A tryptophan set in a helix marked one end of the site on the target, a phage related protein from Bartonella bovis. From there the site ran across neighboring helices and loops to a pair of strands. The binder was a nanobody. All structures and outcomes here were computed, not measured in an assay.

Target sequence: MSNVIPWIRFYLDDWASGTGGMTPEQRGIYIMLLICMYDKKSPVKEDFKTLARVCNCTEKKLATVVDYLIKNDKLVQTNEGLWNLRVEEELKEAAFIQEQEENYGN

Starting nanobody: QVQLVESGGGLVQPGGSLRLSCAASGFTSSPDLMGWYRQAPGKQRELVARFLRSGLTYYADSVKGRFTISGDNAKNTVYLQMNSLKPEDTAVYYCNAQVYDKFGFSPTGNYWGQGTQVTVSS

A model of the two together, with the target as the first chain:
Amino acid sequence: MSNVIPWIRFYLDDWASGTGGMTPEQRGIYIMLLICMYDKKSPVKEDFKTLARVCNCTEKKLATVVDYLIKNDKLVQTNEGLWNLRVEEELKEAAFIQEQEENYGN
Amino acid sequence: QVQLVESGGGLVQPGGSLRLSCAASGFTSSPDLMGWYRQAPGKQRELVARFLRSGLTYYADSVKGRFTISGDNAKNTVYLQMNSLKPEDTAVYYCNAQVYDKFGFSPTGNYWGQGTQVTVSS
């Protein structure tokens, strides 16, 4: 069974306000890290070599941006890796919707 | 209205143990995460440990293996068991709680306790 979510809800005002203080590079790295979390459906390990390749940036740049994101409460560190509570909530909602469709035959 | 009440700080010898507690009240729903920060004189406040409502935890490298965070979501309470204490653990320990908007990318509420002193000295 695939764990990949092919699409997510995107709340325009929430994104704009939540990233309003970010540079385009910070926003680009941020969204790619969130996508990694959605793909894995769990926290993403702080493997900057792998993540820098995914984010198409240097490891040094990634480390700087991740530090910024953590200090500004855009990401939460866990023992399992980098996480985001919005991602967690969206994954719960997606699972609930899928269960309803399977049970009621939409 | 929102209150975070820390307890359990004190004076202890190196190698000793302390257990901190933080009870949260006044929230309309449980905080999404709670944790402990500490600040030594002349230093920046640093994250020590975090407990997410999901049960996920985090520890700073300096305390891994010595400190254990746990939580009781029903009581909105978090505990920090501090073992093998060292003089460098001396600091004011602050409880923190964060609340997220269901659809927000950042916390909408960020609350701090008054702090409890931990002193590790001969």

Residues are numbered sequentially along each chain, without an antibody numbering scheme. At the start, the nanobody's CDR2 lay along target residues V76 to E80, while its CDR3 reached target Y11, D14, W15 and R86. Each design added mutations to the best design so far, called the parent.

## Design 1: Y58T and F103L

Y58T and F103L were made in the binder, and the predicted outcome was a steep decline in binding. In the parent, Y58 hydrogen-bonded to target Q77 and rested against Q77 and T78, while F103 lay on target Y11. Both aromatic rings were now gone, but the variant could not be placed reliably, so its contacts offered no explanation.

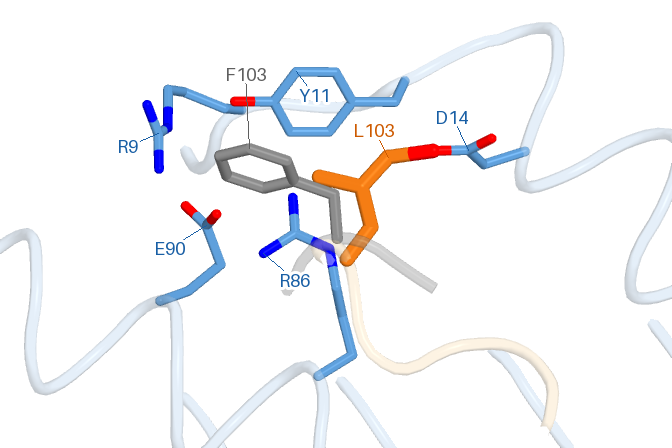
F103L near target Y11, D14 and R86, with the old side chain in gray, the new one in orange and target residues in blue. These views use one predicted model apiece and draw its polar contacts as dashes; some don't hold up in repeat predictions, and the text doesn't count them.

## Design 2: T57S and Y100S

Modelled binding after T57S and Y100S moved sharply downward. S57 kept the threonine's hydrogen bonds to target N79, and S100 still touched target L85. Elsewhere, binder S106 lost its bond to target K74, while R53 gained a salt bridge to target E89. The smaller side chains may have buried less surface, though the contacts did not single out a cause.

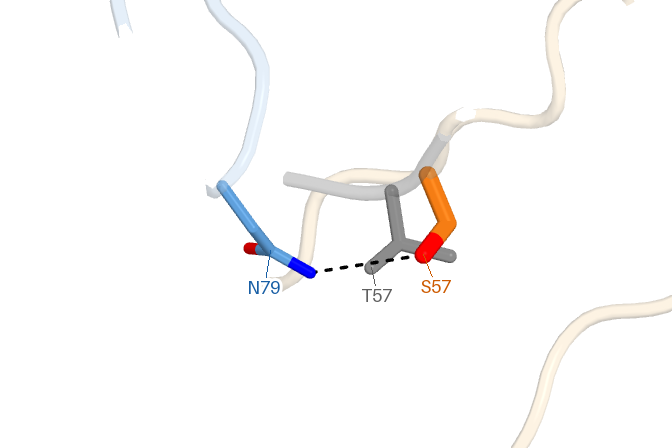
T57S beside target N79.

## Design 3: L56R and T57H

Relative to the parent, L56R and T57H seemed to leave predicted complex formation about the same. R56 kept the leucine's contact with target T78, reached P43 and formed a salt bridge with E80. H57 retained only the backbone-to-backbone bond with target N79. A gain at one position may have offset a loss at the other.

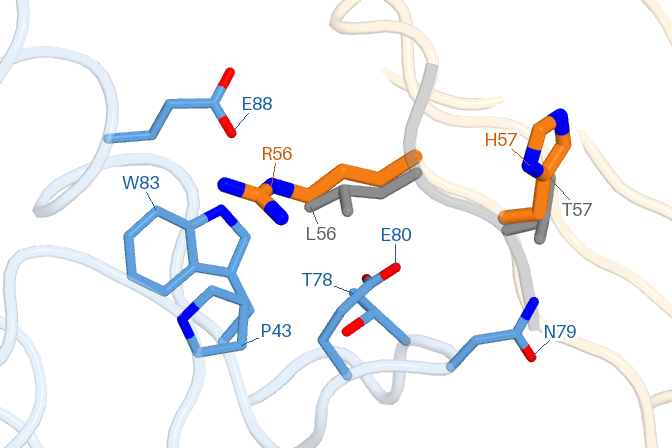
L56R and T57H among target P43, T78, N79 and E80.

## Design 4: S54R and T57S

The S54R, T57S variant's predicted affinity probably sank below the parent's. Binder S54 had only grazed target E88, whereas R54 formed a salt bridge with it, and R53 paired with target E89. S57 again preserved the bonds to target N79. The contacts did not explain the decline, although both designs carrying T57S had fared poorly.

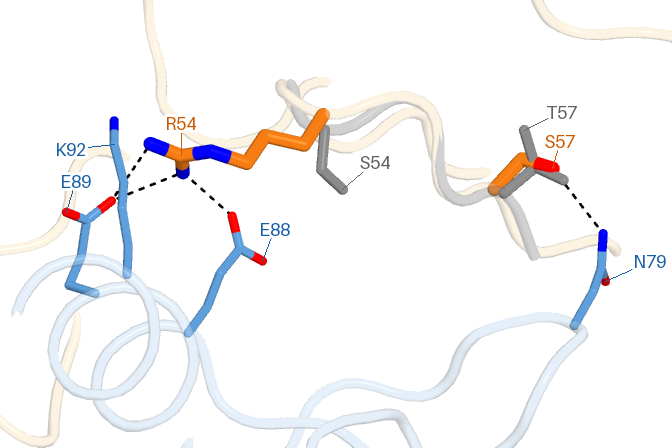
T57S and S54R with target N79, E88 and E89.

## Design 5: F105N and S106F

With F105N and S106F in CDR3, the predicted outcome was essentially no change. F105 had nestled among target D14, W15, L34 and R86. N105 gave up the hydrophobic partners but hydrogen-bonded to D14 and R86. F106 lost the serine's bond to target K74 and found no lasting replacement. Polar contacts may have compensated for the missing ring, and the parent stayed.

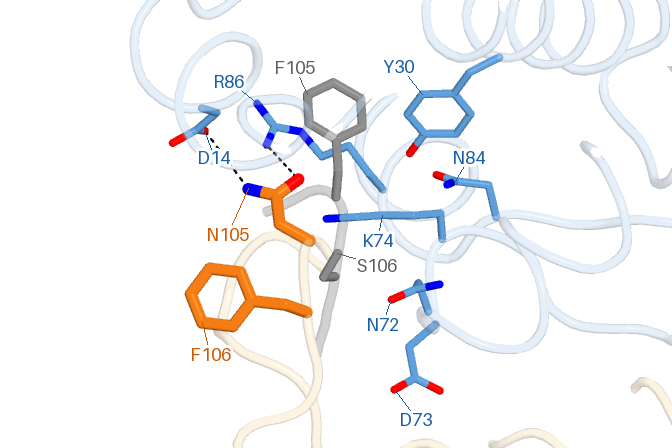
F105N and S106F near target D14, K74 and R86.

## Design 6: L56Y and F103G

After L56Y and F103G, modelled binding moved upward. Binder L56 had touched target T78 and E80, and the broader tyrosine also covered P43 and W83. G103 gave up the contact with target Y11 but kept the backbone bond to R86. Better surface coverage, a freer CDR3 or both could have helped. This design became the parent.

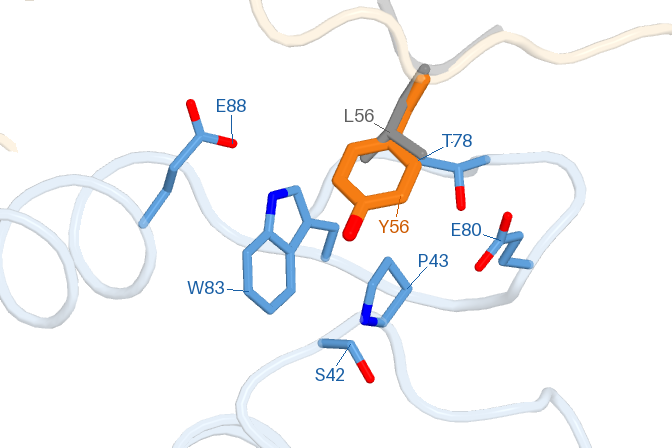
L56Y against target P43, T78, E80 and W83.

## Design 7: L33I and P107V

L33I and P107V appeared to favor complex formation in the model. I33 kept the leucine's contact with target V76 and added L85, while V107 sat against target D73 as the proline had. Binder R50 gained a hydrogen bond to the backbone of target Q77, and L52 reached T78, suggesting a closer fit along the strand. Both mutations were carried forward.

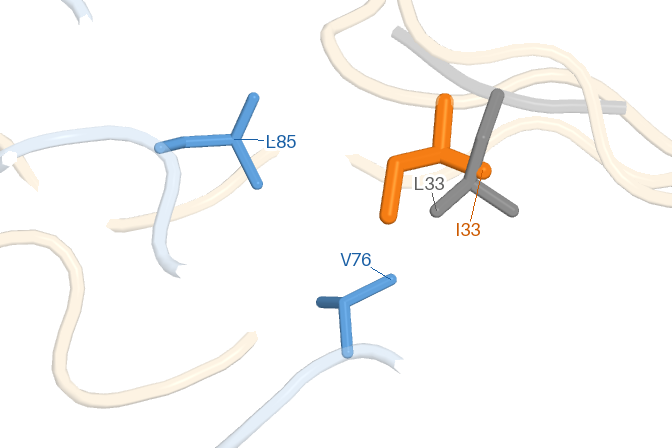
L33I beside target V76 and L85.

## Design 8: I33P and Q98K

The I33P, Q98K variant's computed affinity probably rose above the parent's. P33 let go of target V76 and only brushed L85, which binder L52 now contacted. Q98 had scarcely reached target D73, but K98 lay against it, plausibly helped by the opposite charges. The gain came despite lost polar contacts to target E88 and E89. This became the new parent.

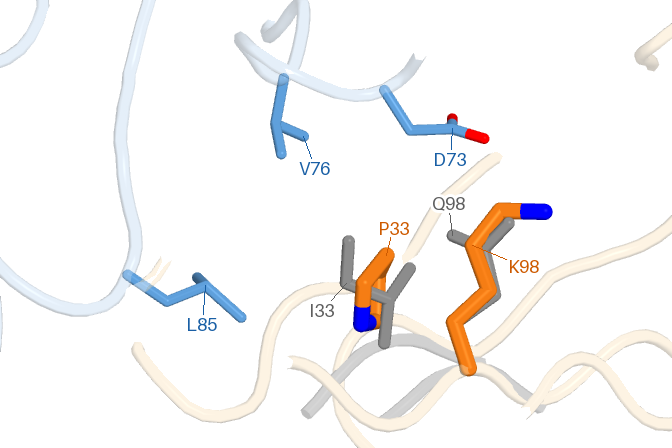
I33P and Q98K with target D73, V76 and L85.

## Design 9: Y58W and Y59F

Y58W and Y59F were introduced into CDR2, and predicted binding was about unchanged. W58 lost the tyrosine's hydrogen bond to target Q77 but still covered Q77 and T78. F59 kept the bond to target N79, which ran through the binder's backbone. The rings therefore seemed to matter more than their hydroxyls. The parent was retained.

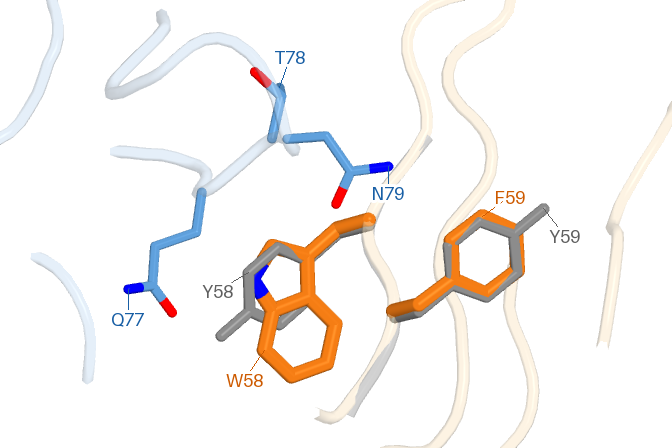
Y58W and Y59F along target Q77, T78 and N79.

## Design 10: R50W and L52H

In the model, binding after R50W and L52H fell steeply. R50 had touched target V76 and bonded to the backbone of Q77, whereas W50 made no persistent contact. H52 took over that bond and stayed on V76 and T78, but lost L85. The stiff tryptophan may have fitted poorly, or the polar histidine may have been ill suited to this hydrophobic patch.

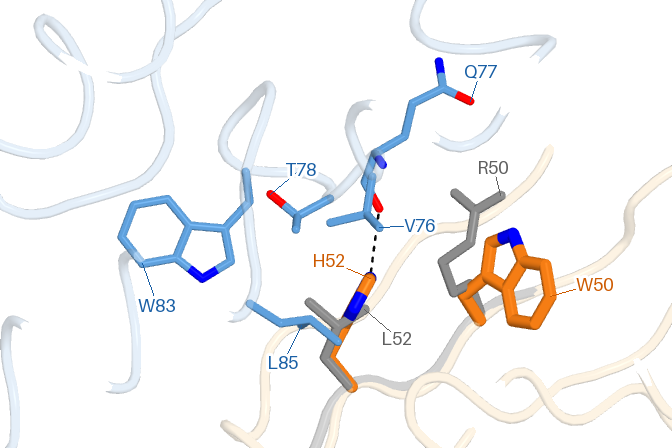
L52H and R50W facing target V76, Q77, T78 and L85.

## Design 11: Y56L and V107P

Y56L and V107P, both returns to starting residues, seemed to disfavor the modelled complex. L56 touched the same target residues as the tyrosine, and P107 remained against target D73. Elsewhere, binder Y100 lost target V76, and D32 came close to the like-charged target E88. The decline suggested that Y56, V107 or both had been contributing.

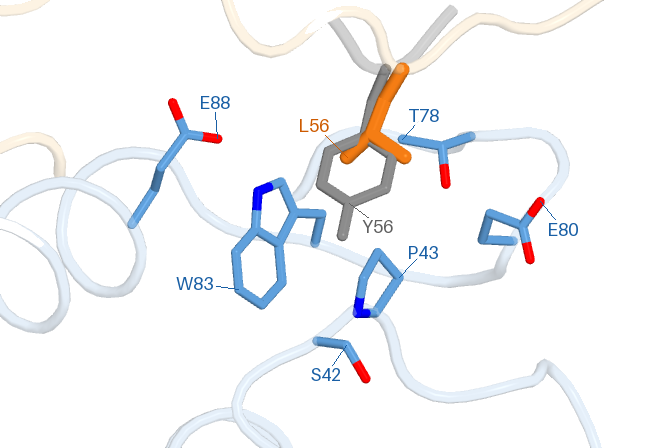
Y56L near target P43, T78, E80 and W83.

## Design 12: R53S and S106I

With R53S and S106I, predicted affinity probably dropped below the parent's. Neither residue at binder position 53 held a stable contact. I106 traded the serine's hydrogen bond to target K74 for contact with S17 and G18, and binder Y58 lost its bond to target Q77. Since design 5 had tolerated losing the K74 bond, that loss alone was an uncertain explanation.

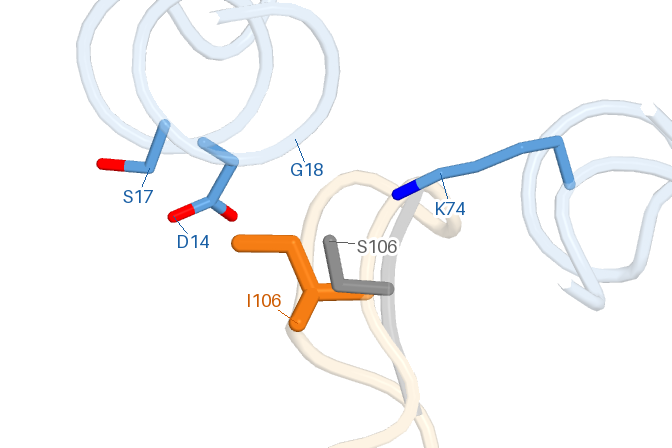
S106I among target S17, G18 and K74.

## Design 13: Y56F and G103F

Y56F and G103F were made together, and the predicted result was a large decline. F56 kept all the tyrosine's neighbors. The parent's G103 bonded through its backbone to target D14, whereas F103 merely leaned on D14. Binder Y58 and Y100 also lost contacts. A bulky residue may have distorted CDR3, though the missing hydroxyl at 56 could not be ruled out.

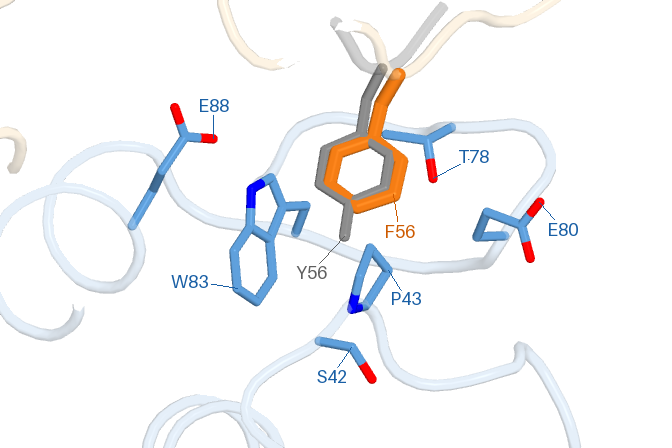
Y56F beside target P43, T78, E80 and W83.

## Design 14: D32I and K98R

Computed binding after D32I and K98R moved far downward. In the parent, D32 rested against target L85 and K98 against target D73. Isoleucine would ordinarily suit a leucine neighbor, and arginine preserved the positive charge, yet no dependable binding arrangement emerged. The cause remained unclear.

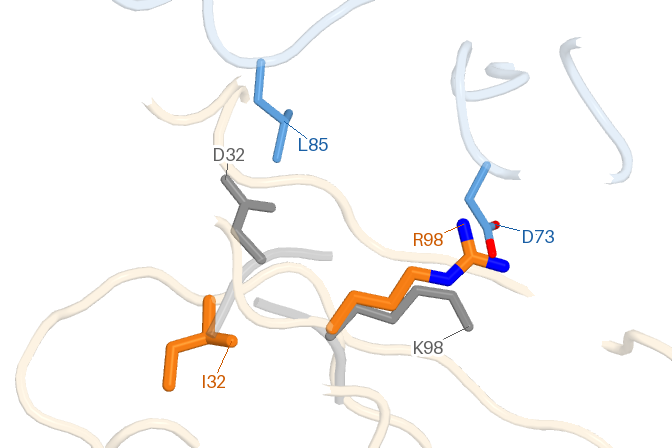
K98R and D32I near target D73 and L85, with the variant laid onto the parent's pose.

## Design 15: Y59T and Y100T

Relative to the parent, Y59T and Y100T appeared to disfavor the predicted complex. T59 kept the backbone bond to target N79. Y100 had spanned target D73, V76 and L85 and hydrogen-bonded to the D73 backbone, but T100 only skimmed L85. The shorter reach at 100 was the likelier cause, consistent with design 2.

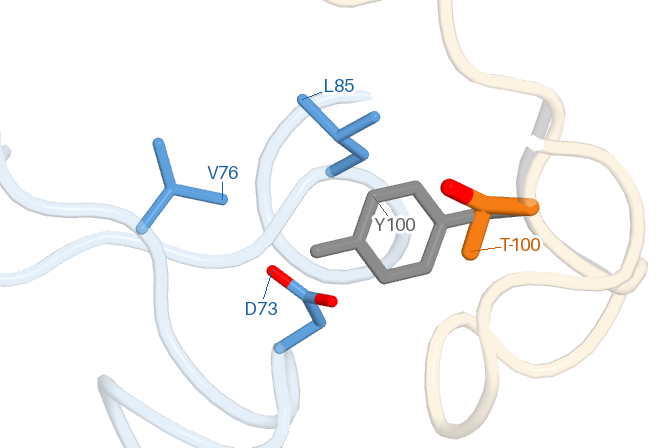
Y100T facing target D73, V76 and L85.

## Design 16: Y58P and G103A

The Y58P, G103A variant's predicted affinity probably fell far below the parent's. No trustworthy complex was obtained, so only the old contacts were known: Y58 against target Q77 and T78, and G103 bonded to target D14. Proline removed a ring and could have disrupted the CDR2 strand, while alanine could have restricted the CDR3 turn.

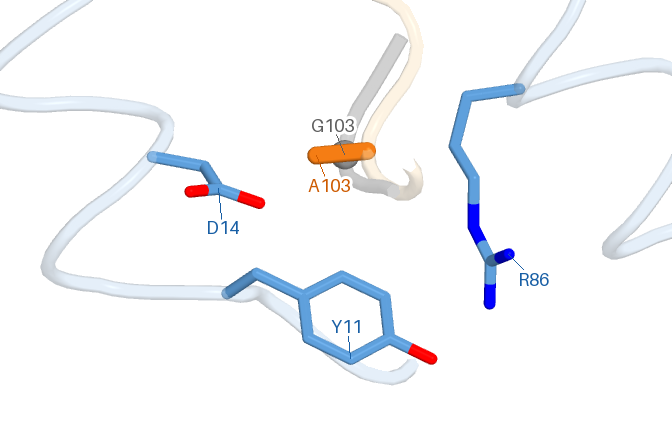
G103A near target Y11, D14 and R86.

## Design 17: K102R and G104D

K102R and G104D were placed in CDR3, and the predicted outcome was much weaker binding. R102 kept the lysine's backbone bond to target R86 but lost its contacts with Y11 and D14. G104 had bonded through its backbone to target N84, whereas D104 made only glancing contacts. An acidic side chain near target D14, replacing a flexible glycine, may have unsettled the loop.

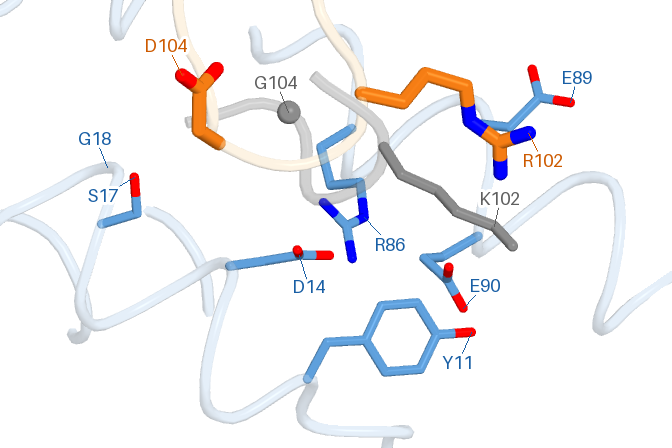
K102R and G104D near target Y11, D14, S17, G18 and R86.

## Design 18: Y58E and Y100R

Modelled binding after Y58E and Y100R dropped sharply. Charged side chains replaced the tyrosines that had covered target Q77 and T78, and target D73, V76 and L85. The variant had no reliable placement on the target, so the loss of both rings was only a plausible explanation.

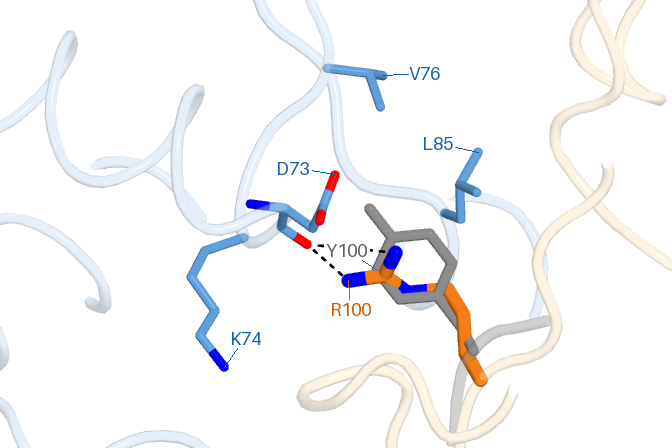
Y100R near target D73, K74, V76 and L85.

## What the predictions favored

Design 8 was the best overall, carrying L33P, L56Y, Q98K, F103G and P107V. Its interface was modelled with confidence, and its predicted binding was far better than the starting nanobody's.

Final nanobody: QVQLVESGGGLVQPGGSLRLSCAASGFTSSPDPMGWYRQAPGKQRELVARFLRSGYTYYADSVKGRFTISGDNAKNTVYLQMNSLKPEDTAVYYCNAKVYDKGGFSVTGNYWGQGTQVTVSS

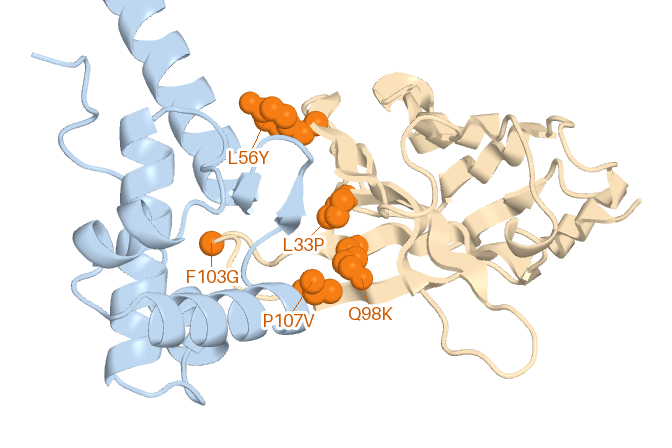
The final complex, with the target in pale blue, the binder in pale orange and side chains that differ from the start as orange spheres.

Because mutations came in pairs, individual preferences remained inferences. Along the target's V76 to E80 stretch, the predictions favored R50 and L52 over V76, tyrosine at 56 over P43 and W83, threonine at 57 bonded to N79, and an aromatic ring at 58. Binder position 59 bonded through its backbone and accepted phenylalanine.

In CDR3, they favored lysine at 98 and valine at 107 beside target D73, with tyrosine at 100 spanning D73, V76 and L85. Glycines at 103 and 104 appeared to let the backbone bond to target D14 and N84. Binder F105 sat among target F10, W15 and Y30, although an earlier parent had tolerated asparagine there alongside S106F.

The changes to avoid, on these predictions, were removing the rings at 58 or 100, replacing either of those glycines, and disturbing the R50 and L52 pair. Extra salt bridges to target E80, E88 or E89 did not reliably improve a design.